Redesigning a minibinder for a Clostridium JAB domain

The surface covered here belongs to a JAB domain-containing protein from Clostridium. It takes in the edge of a strand, one face of a helix and several nearby loops, and mixes hydrophobic side chains with exposed backbone. The binder is a minibinder of 91 residues. All structures and outcomes that follow are model predictions, and none has been checked by experiment.

Target: MEKYKIDDRTNLIISNLAIKKLNKYRQLGRMKENGGILLGKIKADFSEFIICDISEPCEKDKKFRYGFVRNKENAQKIINEVWKNSNGEVVYIGEWHSHPECNPKPSHVDNELIIRCSKEISNLPTFIFLIIIGQDGSKYISCKKVGTDDLKELNKEE

Starting binder: MAEDKELKSLRLSVEFDDGKETARLILSKEGDKAEVKIEKLSDSKELEKKVKELIEDFKKVKNVEDLIDFVKKYEKLGFTIGYVSLPPKFK

The two are predicted to dock like this:
Amino acid sequence: MEKYKIDDRTNLIISNLAIKKLNKYRQLGRMKENGGILLGKIKADFSEFIICDISEPCEKDKKFRYGFVRNKENAQKIINEVWKNSNGEVVYIGEWHSHPECNPKPSHVDNELIIRCSKEISNLPTFIFLIIIGQDGSKYISCKKVGTDDLKELNKEE
Amino acid sequence: MAEDKELKSLRLSVEFDDGKETARLILSKEGDKAEVKIEKLSDSKELEKKVKELIEDFKKVKNVEDLIDFVKKYEKLGFTIGYVSLPPKFK
Repeated sequence: MEKYKIDDRTNLIISNLAIKKLNKYRQLGRMKENGGILLGKIKADFSEFIICDISEPCEKDKKFRYGFVRNKENAQKIINEVWKNSNGEVVYIGEWHSHPECNPKPSHVDNELIIRCSKEISNLPTFIFLIIIGQDGSKYISCKKVGTDDLKELNKEE
Repeated sequence: MAEDKELKSLRLSVEFDDGKETARLILSKEGDKAEVKIEKLSDSKELEKKVKELIEDFKKVKNVEDLIDFVKKYEKLGFTIGYVSLPPKFK
């Protein structure tokens, strides 16, 4: 697993399963961009967010060399299924996609994605996460606190 | 510190099990309405009193800071507080 600090009292954990799936969908060679949603758990004291799984690309997604648009209907179906199967403990907490470079950096479009998604989730004071997986397995990770303009890049803890 | 936002919707699982007595509850709140489902509660006056106090304190939770204090208090008293459950709405 990997651990990231959000602030003095709050951490993000990424499970081995999620890391394995992100690495599976690295954008190598002439591949089109892959992407999906982040699925996770939120501790009741909000001290810890856990990305326990990701959705995988599907045929209904729109994929381009430098762009990815996840199918909203498929994403909602996945969210409903994981919610039901986990007795409500696993929820939508963000977005992921690939970049064809090493050490990926977000574009303006990528930052707009996390902002837009944060406006669609308004029922708790939580974070929405963005993960960009590079071809070398490195990750760019950011979060946005719902209801604020703050966008923050996260750094891995050792 | 970031400012806390009011909690409009909340669902938690709560358990107590010390090997002799058990309690298992589902607590939910929608706006000002709180609901409690007791799935298991041992016949013990001490545990029943603790559970009653827990329910009363849960009804008072209005924001994230209140929730953090609630979780800390009842974990010290031997309860296990589960993960936050959100409605699976993506609209």

At the start, the binder's second helix (V64 to V71) rests on target residues A44, D45, F46 and P125. Its C-terminal loop runs from the target strand at I42 to the target helix bearing Q76, I79 and W83. Each round makes one or more replacements in the reference, the best design so far.

In the first round, F90→L is predicted to be harmful to binding. Binder F90 lies against target R70, I79 and Y92, and its backbone hydrogen-bonds to Q76. With leucine, no reliable binding pose emerges. Leucine is hydrophobic too, so this site probably needs the size or flat face of the ring.

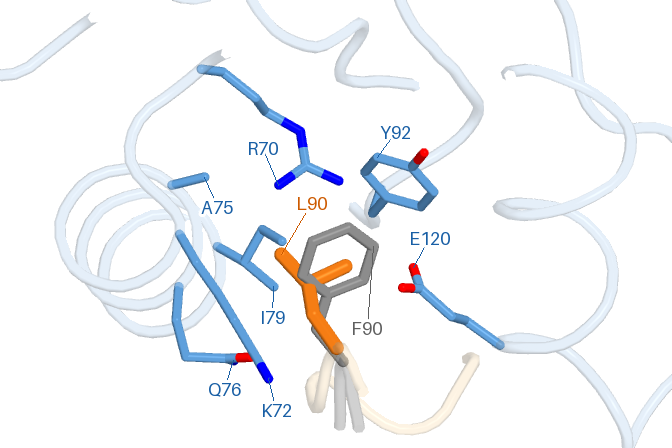
F90→L near target R70, Q76, I79 and Y92, with the old side chain gray, the new one orange and target residues blue. Only one of the repeated predictions is pictured each time, with dashes for its possible hydrogen bonds; some don't hold up in repeat predictions, and the text doesn't count them.

V71→N/V84→D is predicted to be highly unfavorable for binding. Both binder valines touch target A44, with V71 also against D45 and V84 paired backbone to backbone with I42. The variant cannot be placed with confidence. Burying polar groups is costly, and an aspartate near target D45 could add repulsion, but the two replacements cannot be judged separately.

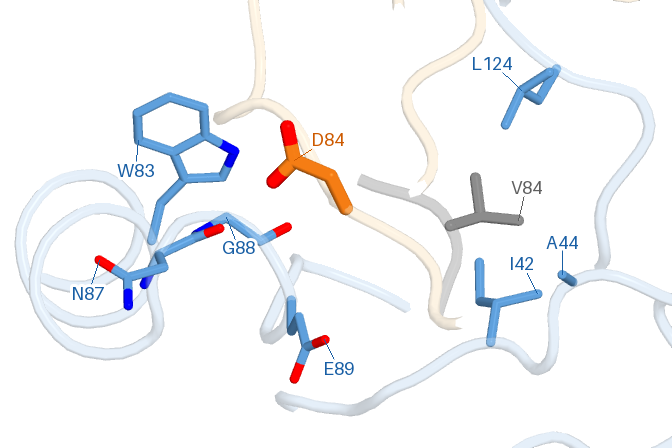
V84→D near target I42 and A44, with the variant laid onto the earlier design's pose.

Predicted binding after I81→L/Y83→F is about the same. Binder position 81 only grazes target A44 with either side chain. Phenylalanine at 83 keeps the tyrosine's contacts with target K41, I42, K43 and I50 but loses E89. The ring seems to do the useful work, with little help from the hydroxyl.

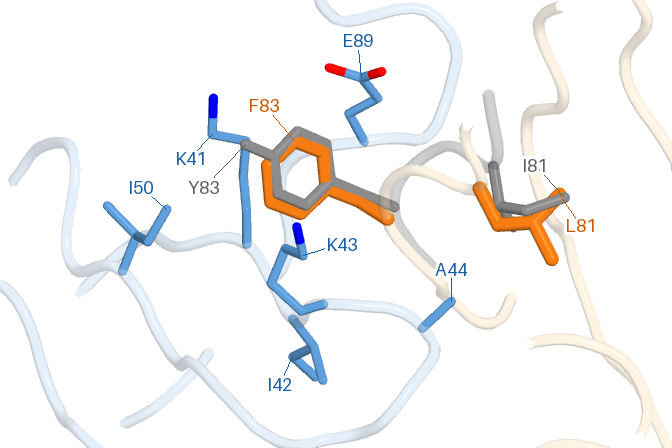
I81→L/Y83→F beside target K41, I42, K43, A44, I50 and E89.

Y83→W probably leaves the binder holding the target far less tightly, according to the model. The tyrosine's fit against the target's K41 to K43 stretch gives way to a complex with no dependable pose. Since phenylalanine was tolerated, the likely problem is that the larger indole does not fit.

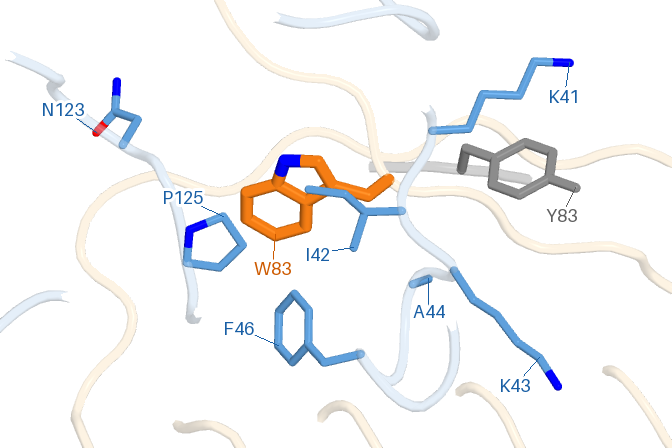
Y83→W near target K41, I42 and K43.

For predicted binding, K72→Y is very harmful. Binder K72, in the second helix, sits close to target R9, so removing its positive charge might seem helpful. Yet no convincing pose is found with tyrosine, a result the known contacts do not explain. The starting design is still the reference.

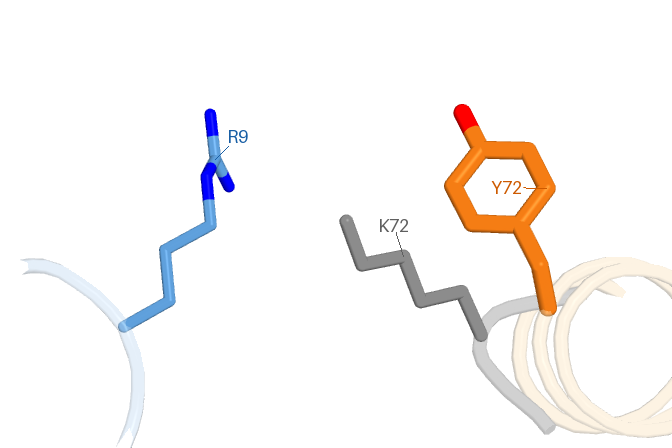
Binder K72→Y near target R9.

P87→H is computed to be strongly favorable for binding. The binder's proline only brushes target W83 and N123, whereas histidine rests against W83 and hydrogen-bonds to N80. Replacing proline also frees a backbone NH and lets the loop adopt other angles, so either side chain or backbone could be responsible. This variant becomes the reference.

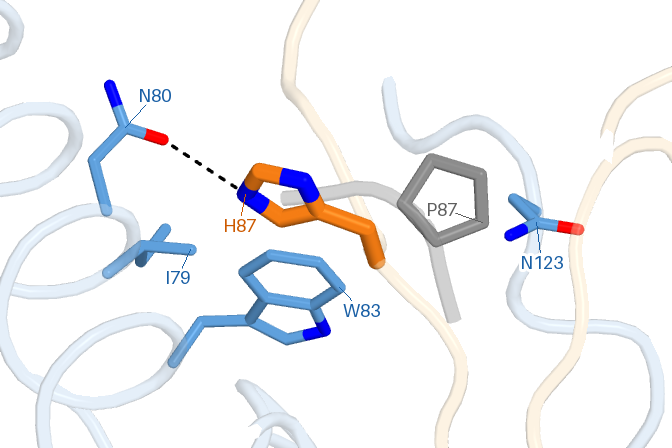
P87→H beside target I79, N80, W83 and N123.

Binding after E3→D/S85→G is predicted to be stronger. Binder position 3 makes no lasting target contact before or after. S85 hydrogen-bonds to target W83 and the backbone of G88, while glycine merely skims them. Elsewhere, binder K5 gains a hydrogen bond to the backbone of target L124 and a contact with V146, and binder V64 moves from P125 to T126. A smaller, more flexible residue may let the binder settle differently, though neither replacement is tested alone. Both are carried forward.

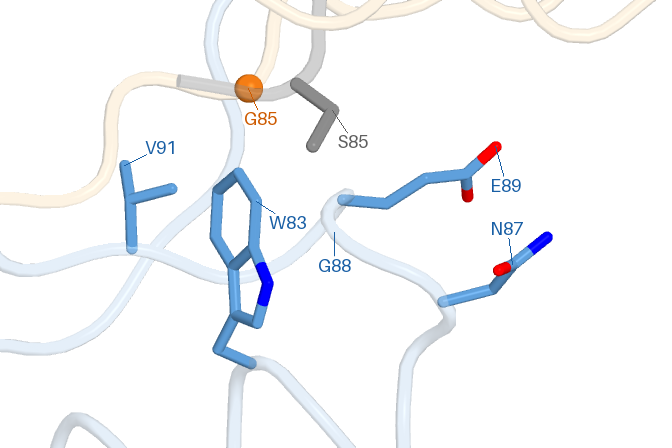
S85→G near target W83, G88 and V91.

S13→N is expected to leave the binder attached about as tightly as before. On the binder's first strand, serine hardly reaches target E89, while asparagine hydrogen-bonds to E89 and the backbone of N87. Meanwhile, binder S9 loses a hydrogen bond to target N123. Surface hydrogen bonds often just replace bonds to water, which may explain the lack of gain. The reference stands.

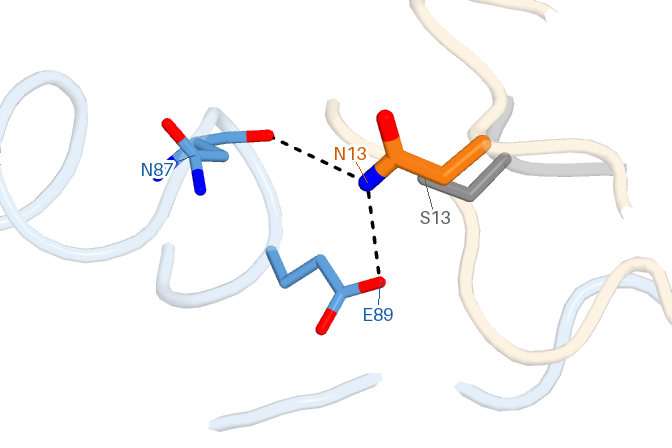
S13→N beside target N87 and E89.

H87→L is inconsequential for predicted binding. Leucine gives up the histidine's contact with target I79 and hydrogen bond to N80, but still lies on W83 and keeps a backbone hydrogen bond to N123. The earlier gain at this position therefore probably owes more to covering W83, or to escaping proline's constraints, than to the N80 bond. Histidine stays.

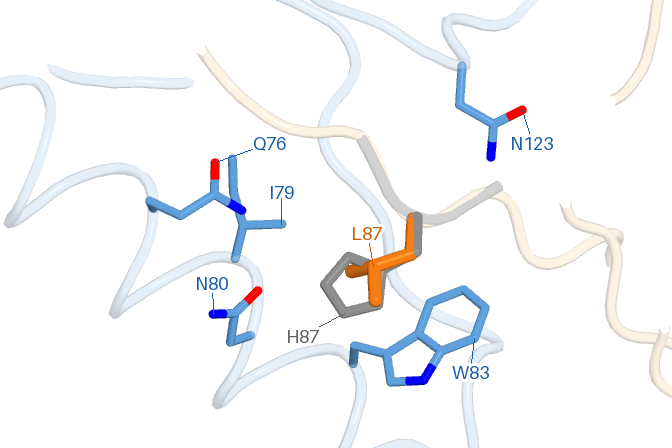
H87→L near target I79, N80, W83 and N123.

L7→V is modelled as unfavorable for binding. L7, in the binder's N-terminal loop, has no persistent target contact, and valine makes only a glancing one with N123. Binder S9 loses its hydrogen bond to target N123, and binder I68 leaves D45. The effect may be indirect, with the branched valine altering the loop's shape, but the contacts give no clear cause.

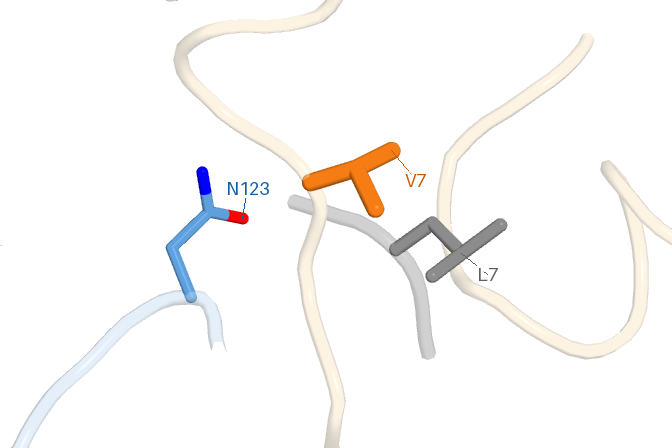
L7→V near target N123.

Computed binding after R11→L/K89→D is essentially unchanged. Binder R11, on the first strand, lies against target W83 and N87 and hydrogen-bonds to N87, while leucine keeps only the W83 contact. At binder position 89, lysine and aspartate both hold target S122 through their backbone, which may be why reversing the charge is tolerated. Neither replacement is kept.

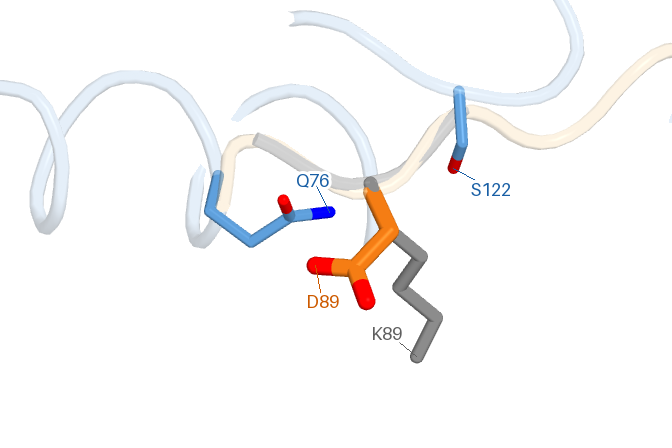
K89→D near target Q76 and S122.

R11→F probably leaves the binder gripping the target much less tightly, by the prediction. The ring touches target W83, N87 and G88 but cannot form the arginine's hydrogen bond. Binder K5 also loses target L124 and V146, and binder V64 loses T126. Leucine lacked that hydrogen bond too without apparent harm, so a likelier cause is the rigid ring nudging the binder out of position.

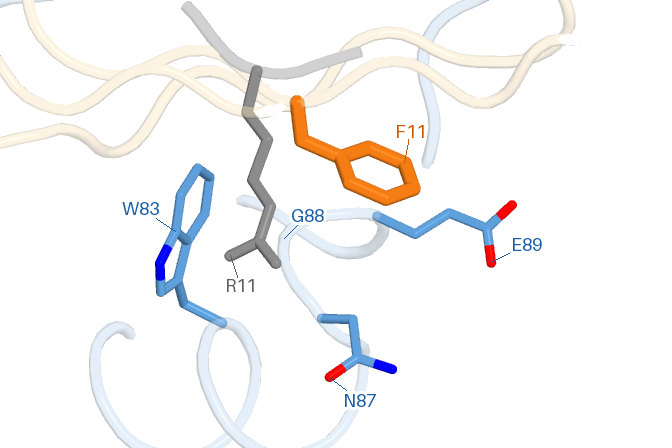
R11→F beside target W83, N87, G88 and E89.

For binding to the target, P88→A is predicted to be beneficial. Alanine keeps the proline's backbone hydrogen bond to target Q76 and its contact with Y92, but no longer reaches I79. Elsewhere, binder K5 gains target P125, Y83 regains I50 and L86 gains N123, while a few other contacts lapse. Removing another proline may let the binder's loop follow the surface more comfortably. This is the new reference.

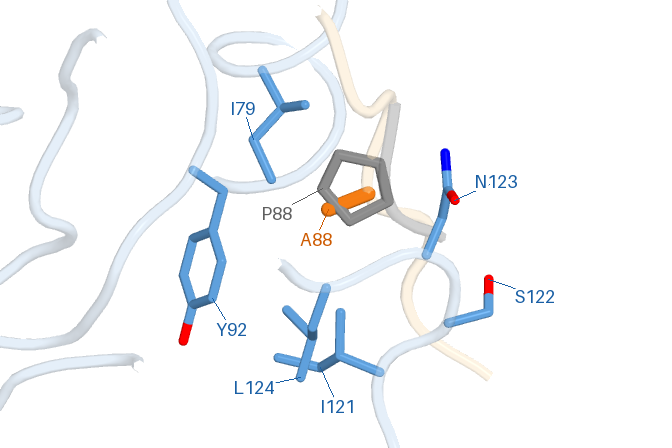
P88→A near target I79, Y92 and N123.

K5→I is predicted to be highly unfavorable for binding. Binder K5 lays its long chain against target P125, T126 and V146 and hydrogen-bonds to the backbone of L124. Isoleucine touches Y92 instead, and the pose shifts, taking binder L86 off target N123 and P125. A new salt bridge from binder D3 to target R70 does not compensate. The lysine's reach and polar tip appear to hold the binder against this target loop.

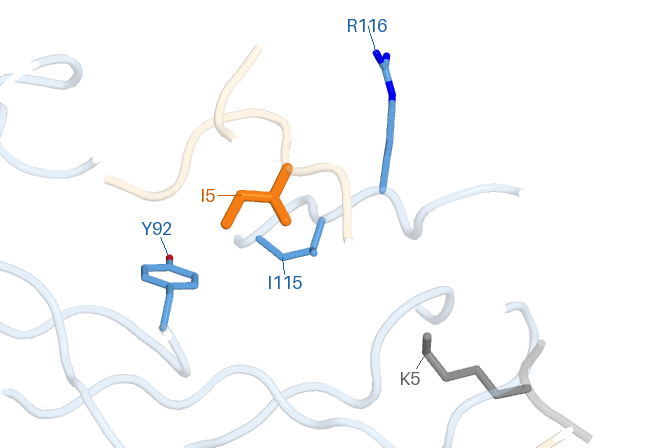
K5→I near target Y92, I115 and R116, with the old binder laid onto the new pose.

Binding after D4→E/K5→I is expected to be weaker. Binder D4 has no stable target contact, whereas E4 touches target I114 and forms a salt bridge with R116. I5 lies against target Y92 and I115 and pairs its backbone with I114 and R116. The loss is milder than with K5→I alone, so the glutamate seems to recover something, but the pose again shifts and the lysine's contacts are gone.

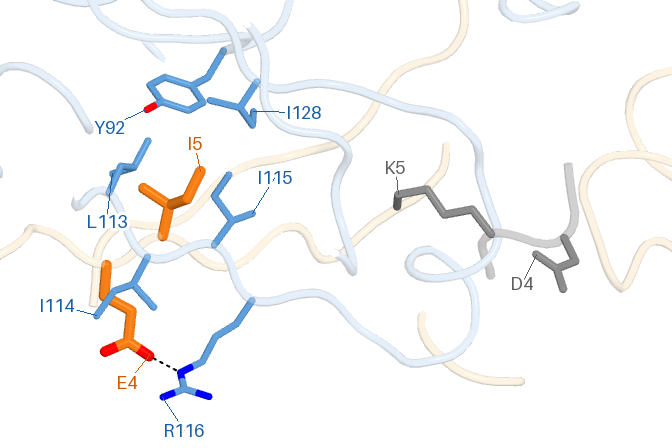
D4→E/K5→I near target Y92, I114, I115 and R116, with the old binder laid onto the new pose.

K49→E likely leaves the binder holding on just as tightly in the model. This position in the binder's first helix has no sustained target contact with either charge, which fits the lack of effect. The reference is unchanged.

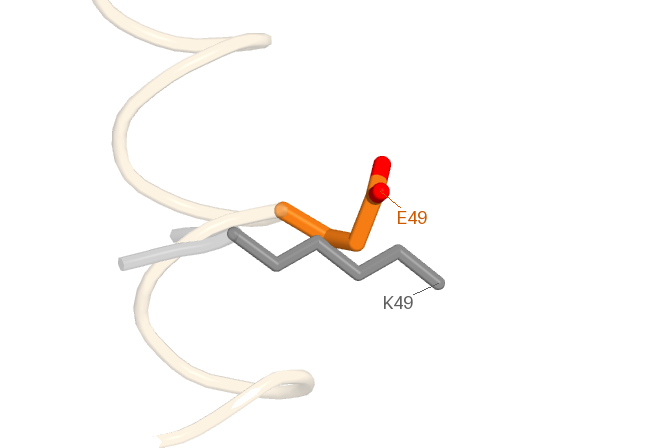
K49→E, with no target residue close enough to be drawn.

I68→K is inconsequential for modelled binding. Both side chains, on the binder's second helix, lie against target D45. Lysine could in principle pair with that aspartate, but no salt bridge appears, and the replacement is not kept.

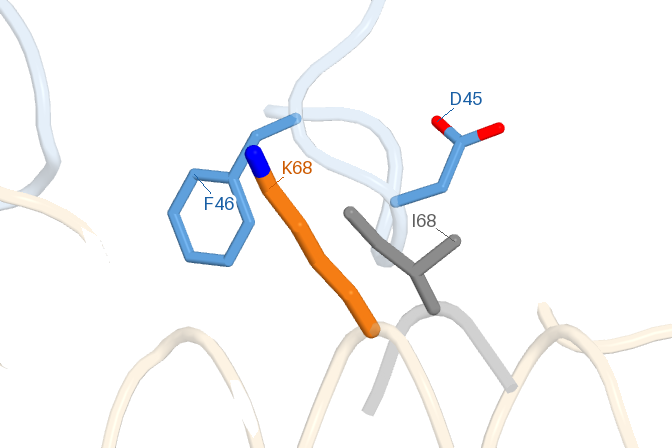
I68→K beside target D45 and F46.

The best design overall is the reference reached with P88→A, which carries E3→D/S85→G/P87→H/P88→A. Its interface is modelled with confidence, and it is predicted to bind far better than the starting design.

Final binder: MADDKELKSLRLSVEFDDGKETARLILSKEGDKAEVKIEKLSDSKELEKKVKELIEDFKKVKNVEDLIDFVKKYEKLGFTIGYVGLHAKFK

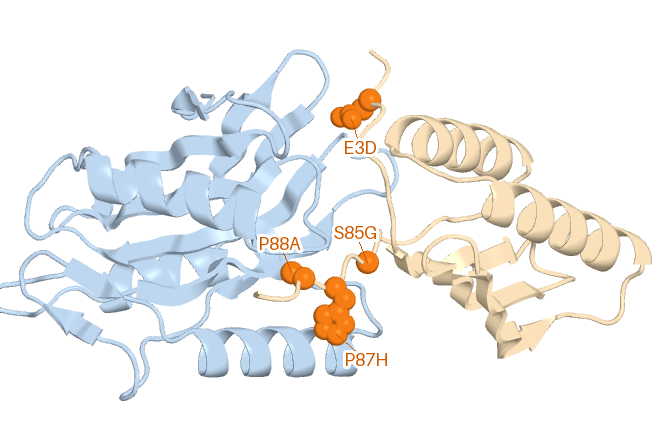
The final complex, with the target pale blue, the binder pale orange and the side chains that differ from the start as orange spheres.

The predictions favor a binder whose C-terminal loop carries most of the interface, with an aromatic ring near each end. Binder position 83 suits tyrosine or phenylalanine against target K41 to K43 and I50, while F90 sits among target R70, K72, A75, Q76, I79 and I121. Between them, the models favor glycine at 85 (tested only alongside D3), histidine or leucine at 87 to cover target W83, and alanine at 88. The loop's backbone hydrogen-bonds to target I42, K72, Q76, E120, S122 and N123, and a shape that allows this seems more useful than extra polar side chains.

Outside that loop, the predictions favor binder K5 against the target's L124 to T126 stretch, a flexible arginine or leucine at 11 against target W83, and the hydrophobic face of the second helix on target A44 and F46. Binder L7 and K72 are best retained, for unclear reasons, while 13, 49 and 68 tolerate the replacements tried. The models argue against prolines at binder positions 87 and 88, tryptophan at 83, leucine at 90, phenylalanine at 11, isoleucine at 5, and making both V71 and V84 polar.